# Mutations in a nanobody designed against tetratricopeptide repeat protein 12-like isoform X2 of Diaphorina citri

Target sequence: MMYDFMRSVEIDAMRRFEERKARQDIADHFKANGNKAFQSGQYEAALVQYDKAIEQVRDSPVLYTNRALTLLHLQLYDPVLPDCDKALRLDEDNMKAHLYKARAMHNLGQREEAKEYIRELVEKYPTRRKLVENYTQAFEQE

Starting nanobody (VHH), numbered sequentially: QVQLQESGGGLVQAGGSLRLSCAASGSSISDKIAGWYRQAPGKQREFVAISVTSLKNYAGSVKGRFTISRDNAKNTVYLQMNSLEPEDTAVYYCNVLKNGQHYWGQGTQVTVSA

A model of the two together, with the target as the first chain:
């Protein structure tokens, strides 16, 4: 039996778990600061805080959609796309990521691509049609 | 008030490299959104790269060839440009966002010859 190897693997796994938990706690702190700044309309400060949270935890779709929405408020549309794409790689059904992506495409002058994206989204998620249509109507005037 | 001064532009042959610098004064940029934009003759100014703490993002046409970085001790933002193409010819502008306002430098010319 490889007892010493199995014990070493268990020690390493516990260490990695504790380190991951510590990163998550730090990320939660920055996320909370980002949310507070966002609710106060301080979008530049919110962006910095969400960015710091993502430095600690890279697999949370909510952090990427929070950063994407903050970027939309700052009218910085180009970096919205990769944040939405990351969120969608983590959760392909994330409706916020889909809608923020379409909004960014529209504001970047990719209007036909945005329309096609929205049409495909309604086809894939027919029970979310009203949500998609209402959000699209709100940003088409941008 | 933020003042920005770009440097490092010049003439380079296709396939070459340049490193642009943007020295900021009047405010620390360590917690600010900073980026690079460019404008070719007869075209609108276009996005090139953006940096916050961990966020680094690039225009599709430069991704993999250009790298944005910072030196907060020198209050400076950089753009490393590799594998340059004639289509990269433009005036390059540094940008910092502070308190809802965009601050721009005067720009530095990059010319890439075939």
């Amino acid at each position: 039996m490889m007892y010493d190897f199995m014990r070493s693997v268990e020690i390493d796994a516990m260490r990695r778990f504790e380190e991951r938990k510590a990163r998550q706690d730090i990320a939660d702190h920055f996320k909370a600061n980002g949310n507070k700044a966002f609710q106060s309309g301080q979008y530049e400060a919110a962006l910095v805080q969400y960015d710091k949270a993502i430095e600690q935890v890279r697999d949370s779709p909510v952090l990427y959609t929070n950063r994407a929405l903050t970027l939309l408020h700052l009218q910085l549309y180009d970096p919205v796309l990769p944040d939405c794409d990351k969120a969608l790689r983590l959760d392909e059904d994330n409706m916020k990521a889909h809608l923020y992506k379409a909004r960014a495409m529209h504001n970047l002058g990719q209007r036909e691509e945005a329309k096609e994206y929205i049409r495909e989204l309604v086809e894939k998620y027919p029970t979310r049609r009203k949500l998609v249509e209402n959000y699209t109507q709100a940003f088409e005037q941008e | 008030q933020v003042q920005l001064q770009e440097s490092g532009g010049g003439l380079v042959q296709a396939g070459g490299s340049l490193r642009l610098s943007c020295a900021a004064s009047g405010s620390s940029i360590s917690d600010k959104i900073a980026g690079w934009y460019r404008q070719a003759p007869g075209k609108q100014r276009e996005f090139v790269a953006i940096s916050v703490t961990s966020l680094k993002n690039y225009a599709g046409s430069v991704k993999g060839r250009f790298t944005i970085s910072r030196d907060n001790a020198k209050n400076t933002v950089y753009l490393q440009m590799n594998s340059l193409e004639p289509e990269d010819t433009a005036v390059y502008y540094c940008n910092v966002l502070k308190n809802g306002q965009h601050y721009w430098g005067q720009g530095t010319q990059v010319t890439v010859s075939a």

The site on the target was mostly helical. It combined charged residues (Glu44, Asp51, Lys52, Glu55, Arg67, Asp78) with nonpolar ones (Leu47, Val48, Leu71, Leu74, Pro79, Pro82 and the loop residue Leu76). All structures and effects described here came from computation, not experiment. Each mutant was compared with the parent sequence, the best design up to that point.

## Ile50Val and Leu55Tyr

In CDR2, Ile50 rested on target Leu76 and Pro79, while Leu55 lay against target Arg67 and hydrogen-bonded through its backbone to target Asp51. Together, the mutations were predicted to be a large loss for binding. No reliable pose emerged, and neither could be blamed individually.

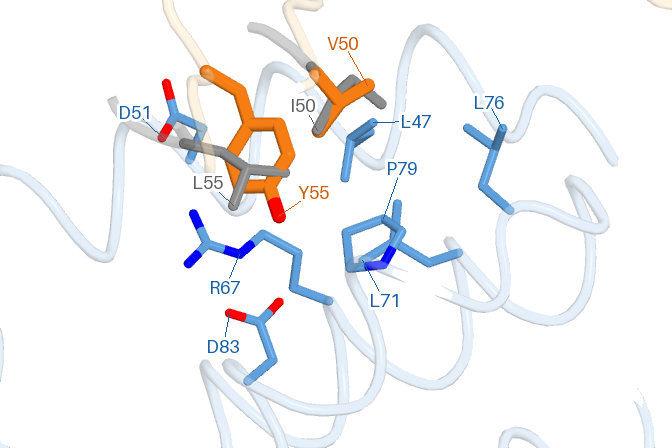
Ile50Val and Leu55Tyr near target Asp51, Arg67, Leu76 and Pro79, with old side chains gray, new ones orange and target residues blue. The close-ups each come from a single predicted structure, whose polar contacts are dashed; the text follows the consensus of the predictions, so the two can differ.

## Thr53Met

Thr53 in CDR2 hydrogen-bonded to target Asp51 through both backbone and side chain, and touched target Lys52. The predicted outcome was a large loss of affinity. The mutant could not be placed confidently, perhaps because this version of the loop depended on the threonine hydroxyl.

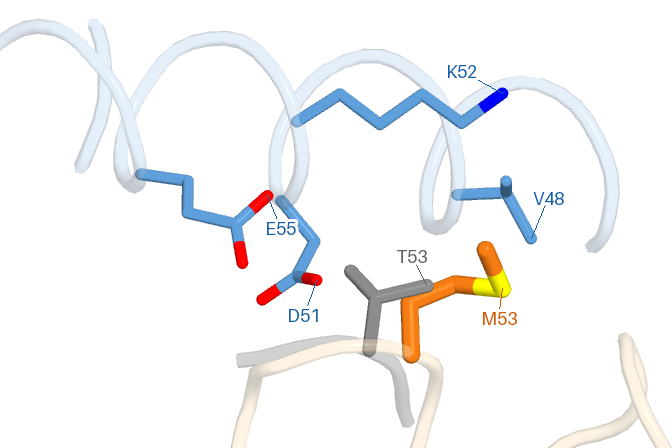
Thr53Met with target Val48, Asp51, Lys52 and Glu55.

## Lys98Arg

Lys98 in CDR3 only grazed target Glu44. The modelled interface was about as good as the parent's. Arginine remained equally peripheral, so exchanging one positive charge for another probably mattered little.

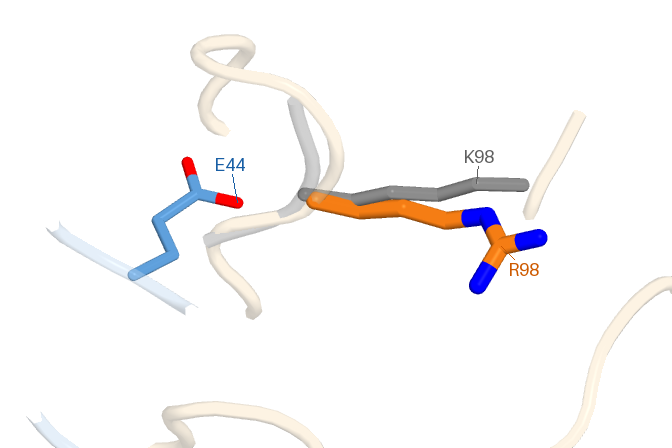
Lys98Arg with target Glu44.

## Val52Met and Ser54Tyr

In CDR2, Val52 sat against target Leu47, Val48 and Asp51, and Ser54 hydrogen-bonded to target Asp51 and Glu55. This mutant was predicted to bind more strongly and became the parent sequence. Met52 contacted target Leu47, while Tyr54 kept a backbone bond to target Asp51 and lay across Asp51, Lys52 and Glu55. The ring's broad coverage may have outweighed the lost hydrogen bonds, although this comparison did not separate the mutations.

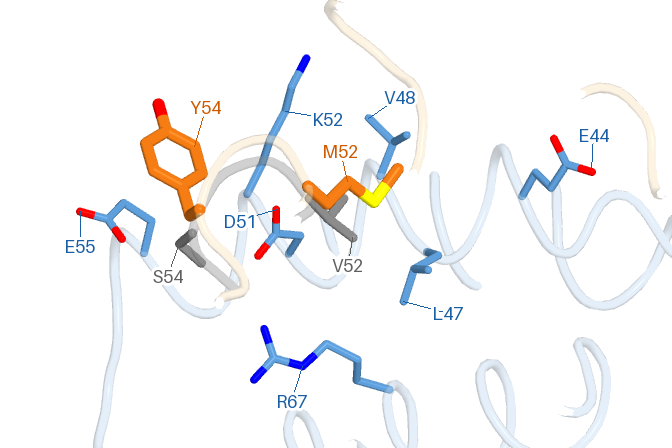
Val52Met and Ser54Tyr with target Leu47, Val48, Asp51, Lys52 and Glu55.

## Thr53Met beside Met52 and Tyr54

In the new parent, Thr53 made only marginal contact with target Asp51. Methionine here was a predicted gain for binding and was carried forward. Met53 formed a backbone bond to target Asp51 and leaned on target Lys52. With the hydroxyl no longer engaged, there was presumably little to lose, which would explain why the same mutation had fared differently before.

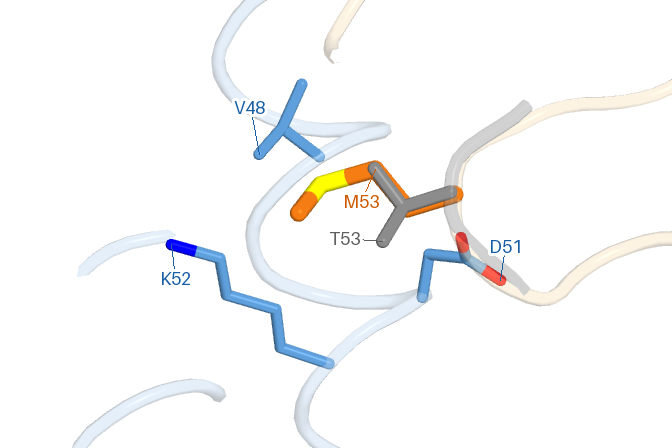
Thr53Met with target Val48, Asp51 and Lys52.

## Tyr54Phe and Leu55Thr

Tyr54 covered target Asp51, Lys52 and Glu55, and Leu55 touched target Arg67. The computed result was a loss of affinity. Phe54 retained the tyrosine's contacts, and Thr55 added hydrogen bonds to target Asp51 and Arg67. Elsewhere, contacts shifted: Met52 left target Val48 for Arg67 and Leu71, and Ile33 lost target Leu76. This rearrangement may have offset the new bonds, and the parent was retained.

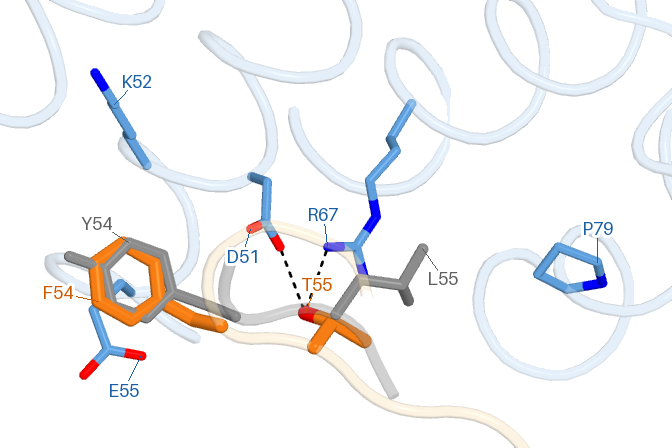
Tyr54Phe and Leu55Thr with target Asp51, Lys52, Glu55 and Arg67.

## Tyr54Pro

Besides its ring contacts, Tyr54 made a backbone bond to target Asp51. The modelled interface was far worse than the parent's, with no dependable pose. Proline lacks an amide hydrogen and restricts the backbone, so it probably disrupted that bond as well as removing the ring.

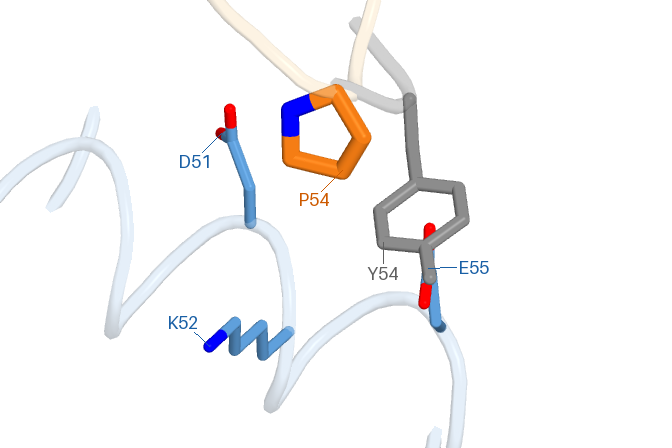
Tyr54Pro with target Asp51, Lys52 and Glu55.

## Met52Val

Met52 now touched target Leu47 and Val48. The revertant was predicted to bind more strongly and became the parent sequence. Val52 kept both contacts and regained target Asp51, and Met53 reached target Val48, although Ile50 lost target Pro79 and Asn57 lost target Pro82. The compact valine apparently seated the loop better. This parent differed from the lone Thr53Met mutant only by Tyr54, showing that the tyrosine made Met53 viable in the models.

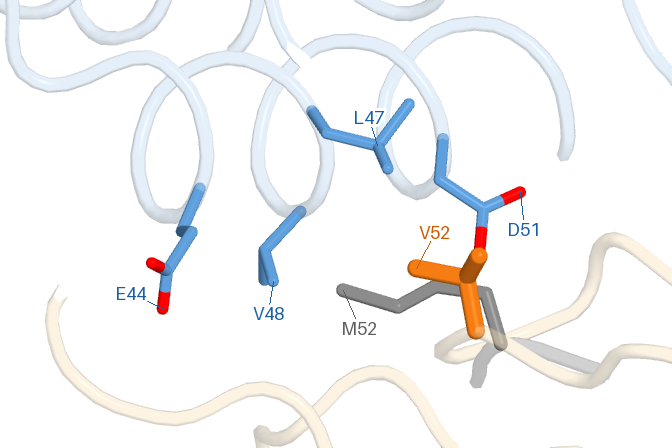
Met52Val with target Glu44, Leu47, Val48 and Asp51.

## Ile33Met and Gly100Thr

Ile33 in CDR1 bridged target Leu47 and Leu76, and the backbone of Gly100 in CDR3 bonded to target Glu44. The pair was predicted to be a major setback for binding. Thr100 preserved the bond, but Met33 touched only target Leu76, and Val52 lost target Asp51. Poorer nonpolar packing was a plausible cause, though either mutation could have contributed.

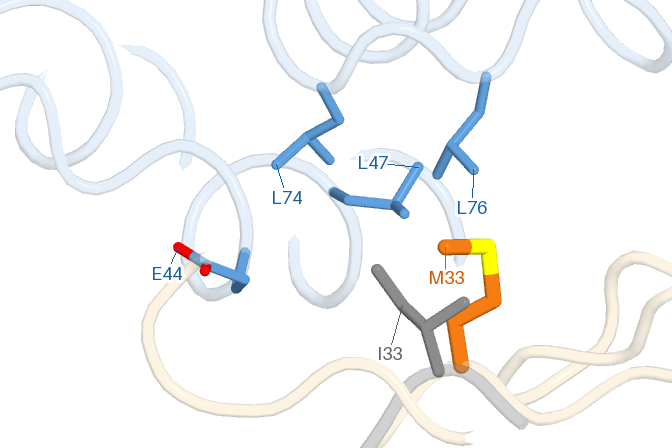
Ile33Met with target Glu44, Leu47, Leu74 and Leu76.

## Tyr54Thr

The Tyr54 ring spanned target Asp51, Lys52 and Glu55. The predicted outcome was a steep fall in affinity. Thr54 added a side-chain hydrogen bond to target Asp51 but gave up the ring's packing. Val52 and Met53 also lost their contacts with target Asp51, and Leu97 left target Glu44, suggesting that the ring had supported the wider interface.

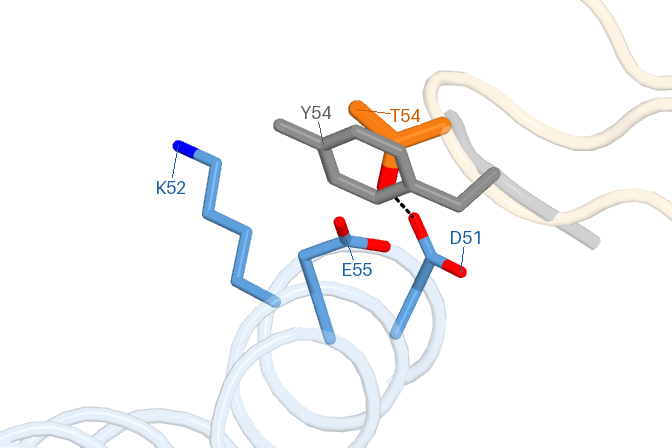
Tyr54Thr with target Asp51, Lys52 and Glu55.

## Tyr54Leu and Leu55Val

Tyr54 and Leu55 both presented their backbones to target Asp51, with side chains on target Glu55 and Arg67, respectively. The computed interface was much poorer than the parent's, and no convincing pose was found. Leucine may have been a poor substitute for a flat ring, but the shorter Val55 could also have been responsible.

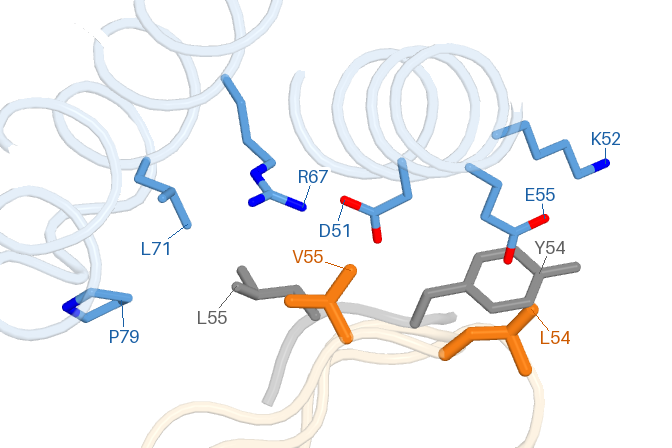
Tyr54Leu and Leu55Val with target Asp51, Lys52, Glu55 and Arg67.

## Val52Thr and Lys98Pro

Val52 nestled against target Leu47, Val48 and Asp51, whereas Lys98 scarcely reached target Glu44. This mutant was expected to bind far more weakly, and its placement was uncertain. Either a hydroxyl in a nonpolar contact or a proline-constrained CDR3 could have accounted for this.

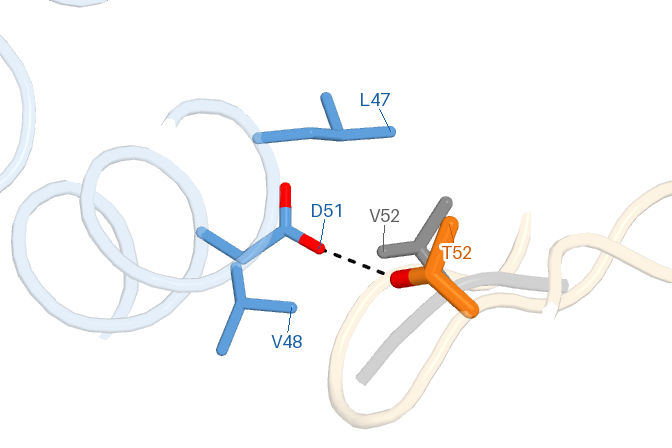
Val52Thr with target Leu47, Val48 and Asp51.

## Val52Thr

Here Val52, on target Leu47, Val48 and Asp51, was changed alone. This too was a large predicted loss for binding, without a reliable pose, so the preceding result did not require Pro98. Threonine resembles valine in shape, which pointed to the cost of burying a polar group against the target's nonpolar side chains.

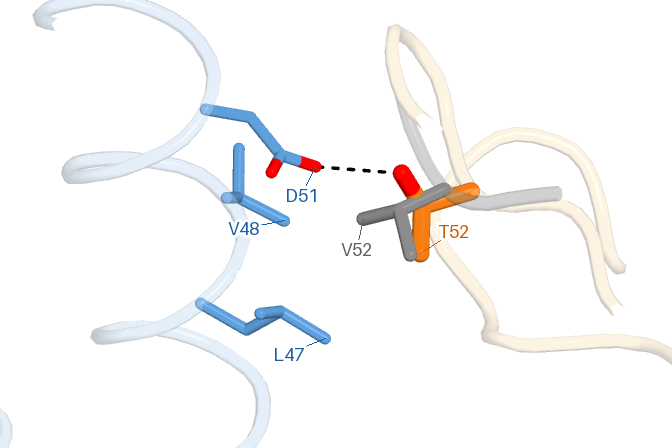
Val52Thr alone with target Leu47, Val48 and Asp51.

## Ile33Met

Ile33, between target Leu47 and Leu76, was likewise changed alone. The prediction was a large loss of affinity. Met33 again missed target Leu47, while Val52 lost target Asp51 and Ile50 moved from target Leu76 to Pro79. Branched isoleucine probably fitted between the leucines better than flexible methionine, and this mutation sufficed to explain the earlier result with Gly100Thr.

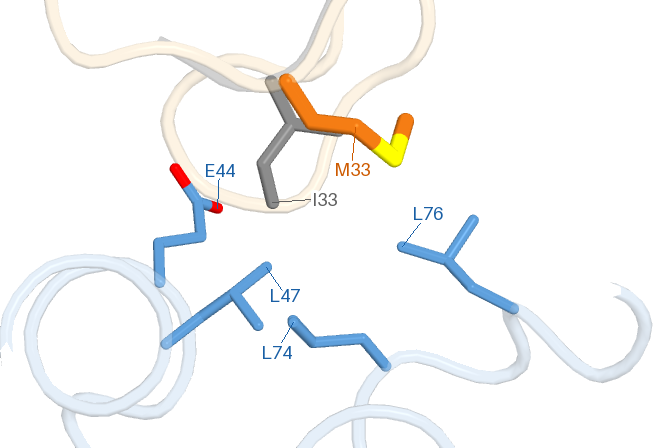
Ile33Met with target Glu44, Leu47, Leu74 and Leu76.

## Tyr54Asp and Asn99Lys

Tyr54 lay over target Asp51, Lys52 and Glu55, and Asn99 in CDR3 made a backbone bond to target Glu44. The modelled interface was far inferior to the parent's, and no pose was trustworthy. Aspartate removed the ring and may have been repelled by the nearby target carboxylates, although the effect of Lys99 was not isolated.

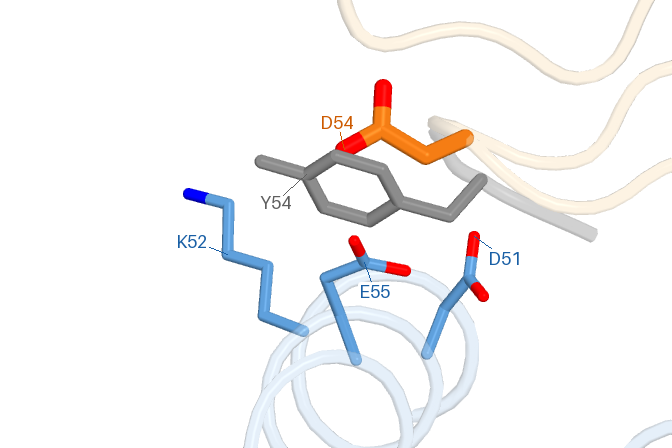
Tyr54Asp, laid onto the earlier design's pose, with target Asp51, Lys52 and Glu55.

## Leu97Phe and Gly100Ile

In CDR3, Leu97 rested on target Glu44, to which the Gly100 backbone also bonded. This mutant was predicted to bind much more weakly. Both contacts survived, and Phe97 additionally reached target Leu74, while Ile50 exchanged target Leu76 for Pro79. The contacts did not explain so large a decline, though replacing glycine may have strained the loop.

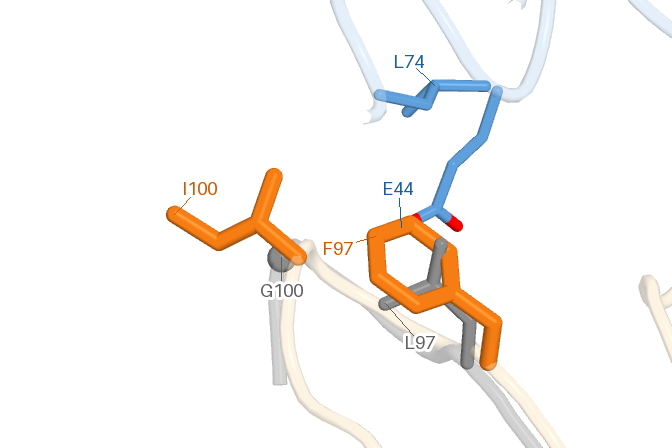
Leu97Phe and Gly100Ile with target Glu44 and Leu74.

## Asp31Glu

Asp31 in CDR1 just brushed target Val48. The mutation was predicted to be roughly neutral for binding and was not kept. The longer Glu31 contacted target Val48 and formed a salt bridge with target Lys52. Such a bridge at the interface edge may barely repay the cost of displacing water.

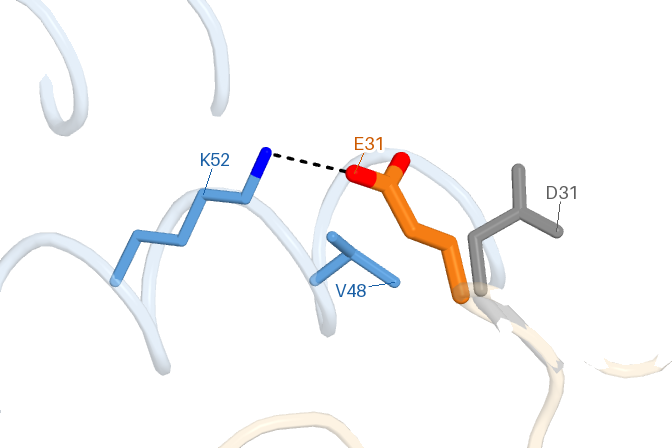
Asp31Glu with target Val48 and Lys52.

## Asn57Tyr

Asn57 in CDR2 touched target Pro79. The computed outcome was a large loss of affinity. Yet Tyr57 hydrogen-bonded to the backbone of target Asp78 and lay against Asp78, Pro79 and Pro82. These added contacts left the result unexplained.

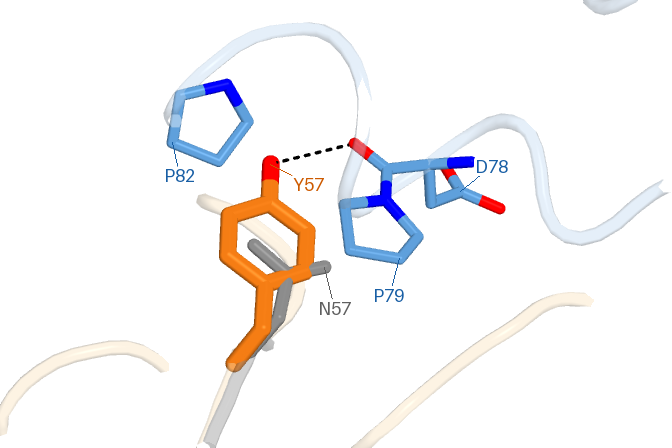
Asn57Tyr with target Asp78, Pro79 and Pro82.

## The final design and the target's preferences

The best design was the parent obtained after Met52Val, which differed from the start only by Thr53Met and Ser54Tyr. Its interface was modelled confidently, and its predicted binding was far better than that of the starting nanobody.

Final sequence: QVQLQESGGGLVQAGGSLRLSCAASGSSISDKIAGWYRQAPGKQREFVAISVMYLKNYAGSVKGRFTISRDNAKNTVYLQMNSLEPEDTAVYYCNVLKNGQHYWGQGTQVTVSA

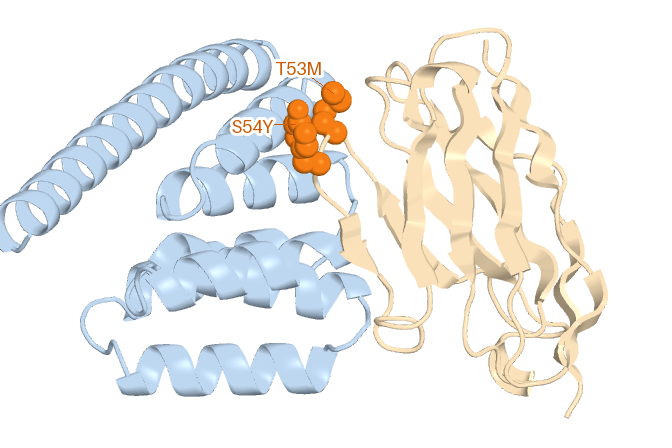
The final complex, with the target pale blue, the binder pale orange and side chains differing from the start as orange spheres.

The predictions favored an interface centred on CDR2, with the backbone of binder residues 53 to 55 bonded to target Asp51. They favored tyrosine at 54 across target Asp51, Lys52 and Glu55 and, in its presence, methionine at 53 on target Val48 and Lys52. Branched nonpolar side chains suited the adjoining patch: Val52 on target Leu47 and Val48, and Ile33 between target Leu47 and Leu76. Binder Ile50, Leu55 and the CDR3 residues holding target Glu44 (Leu97, Asn99 and Gly100) were best left intact, although they were only mutated in pairs.

The changes to avoid, according to the models, were a polar residue at 52, methionine at 33, tyrosine at 57 and loss of the ring at 54 beside Met53. Conservative exchanges at 31 and 98 were tolerated without benefit. Overall, the predictions favored preserving the central packing over adding hydrogen bonds or peripheral contacts.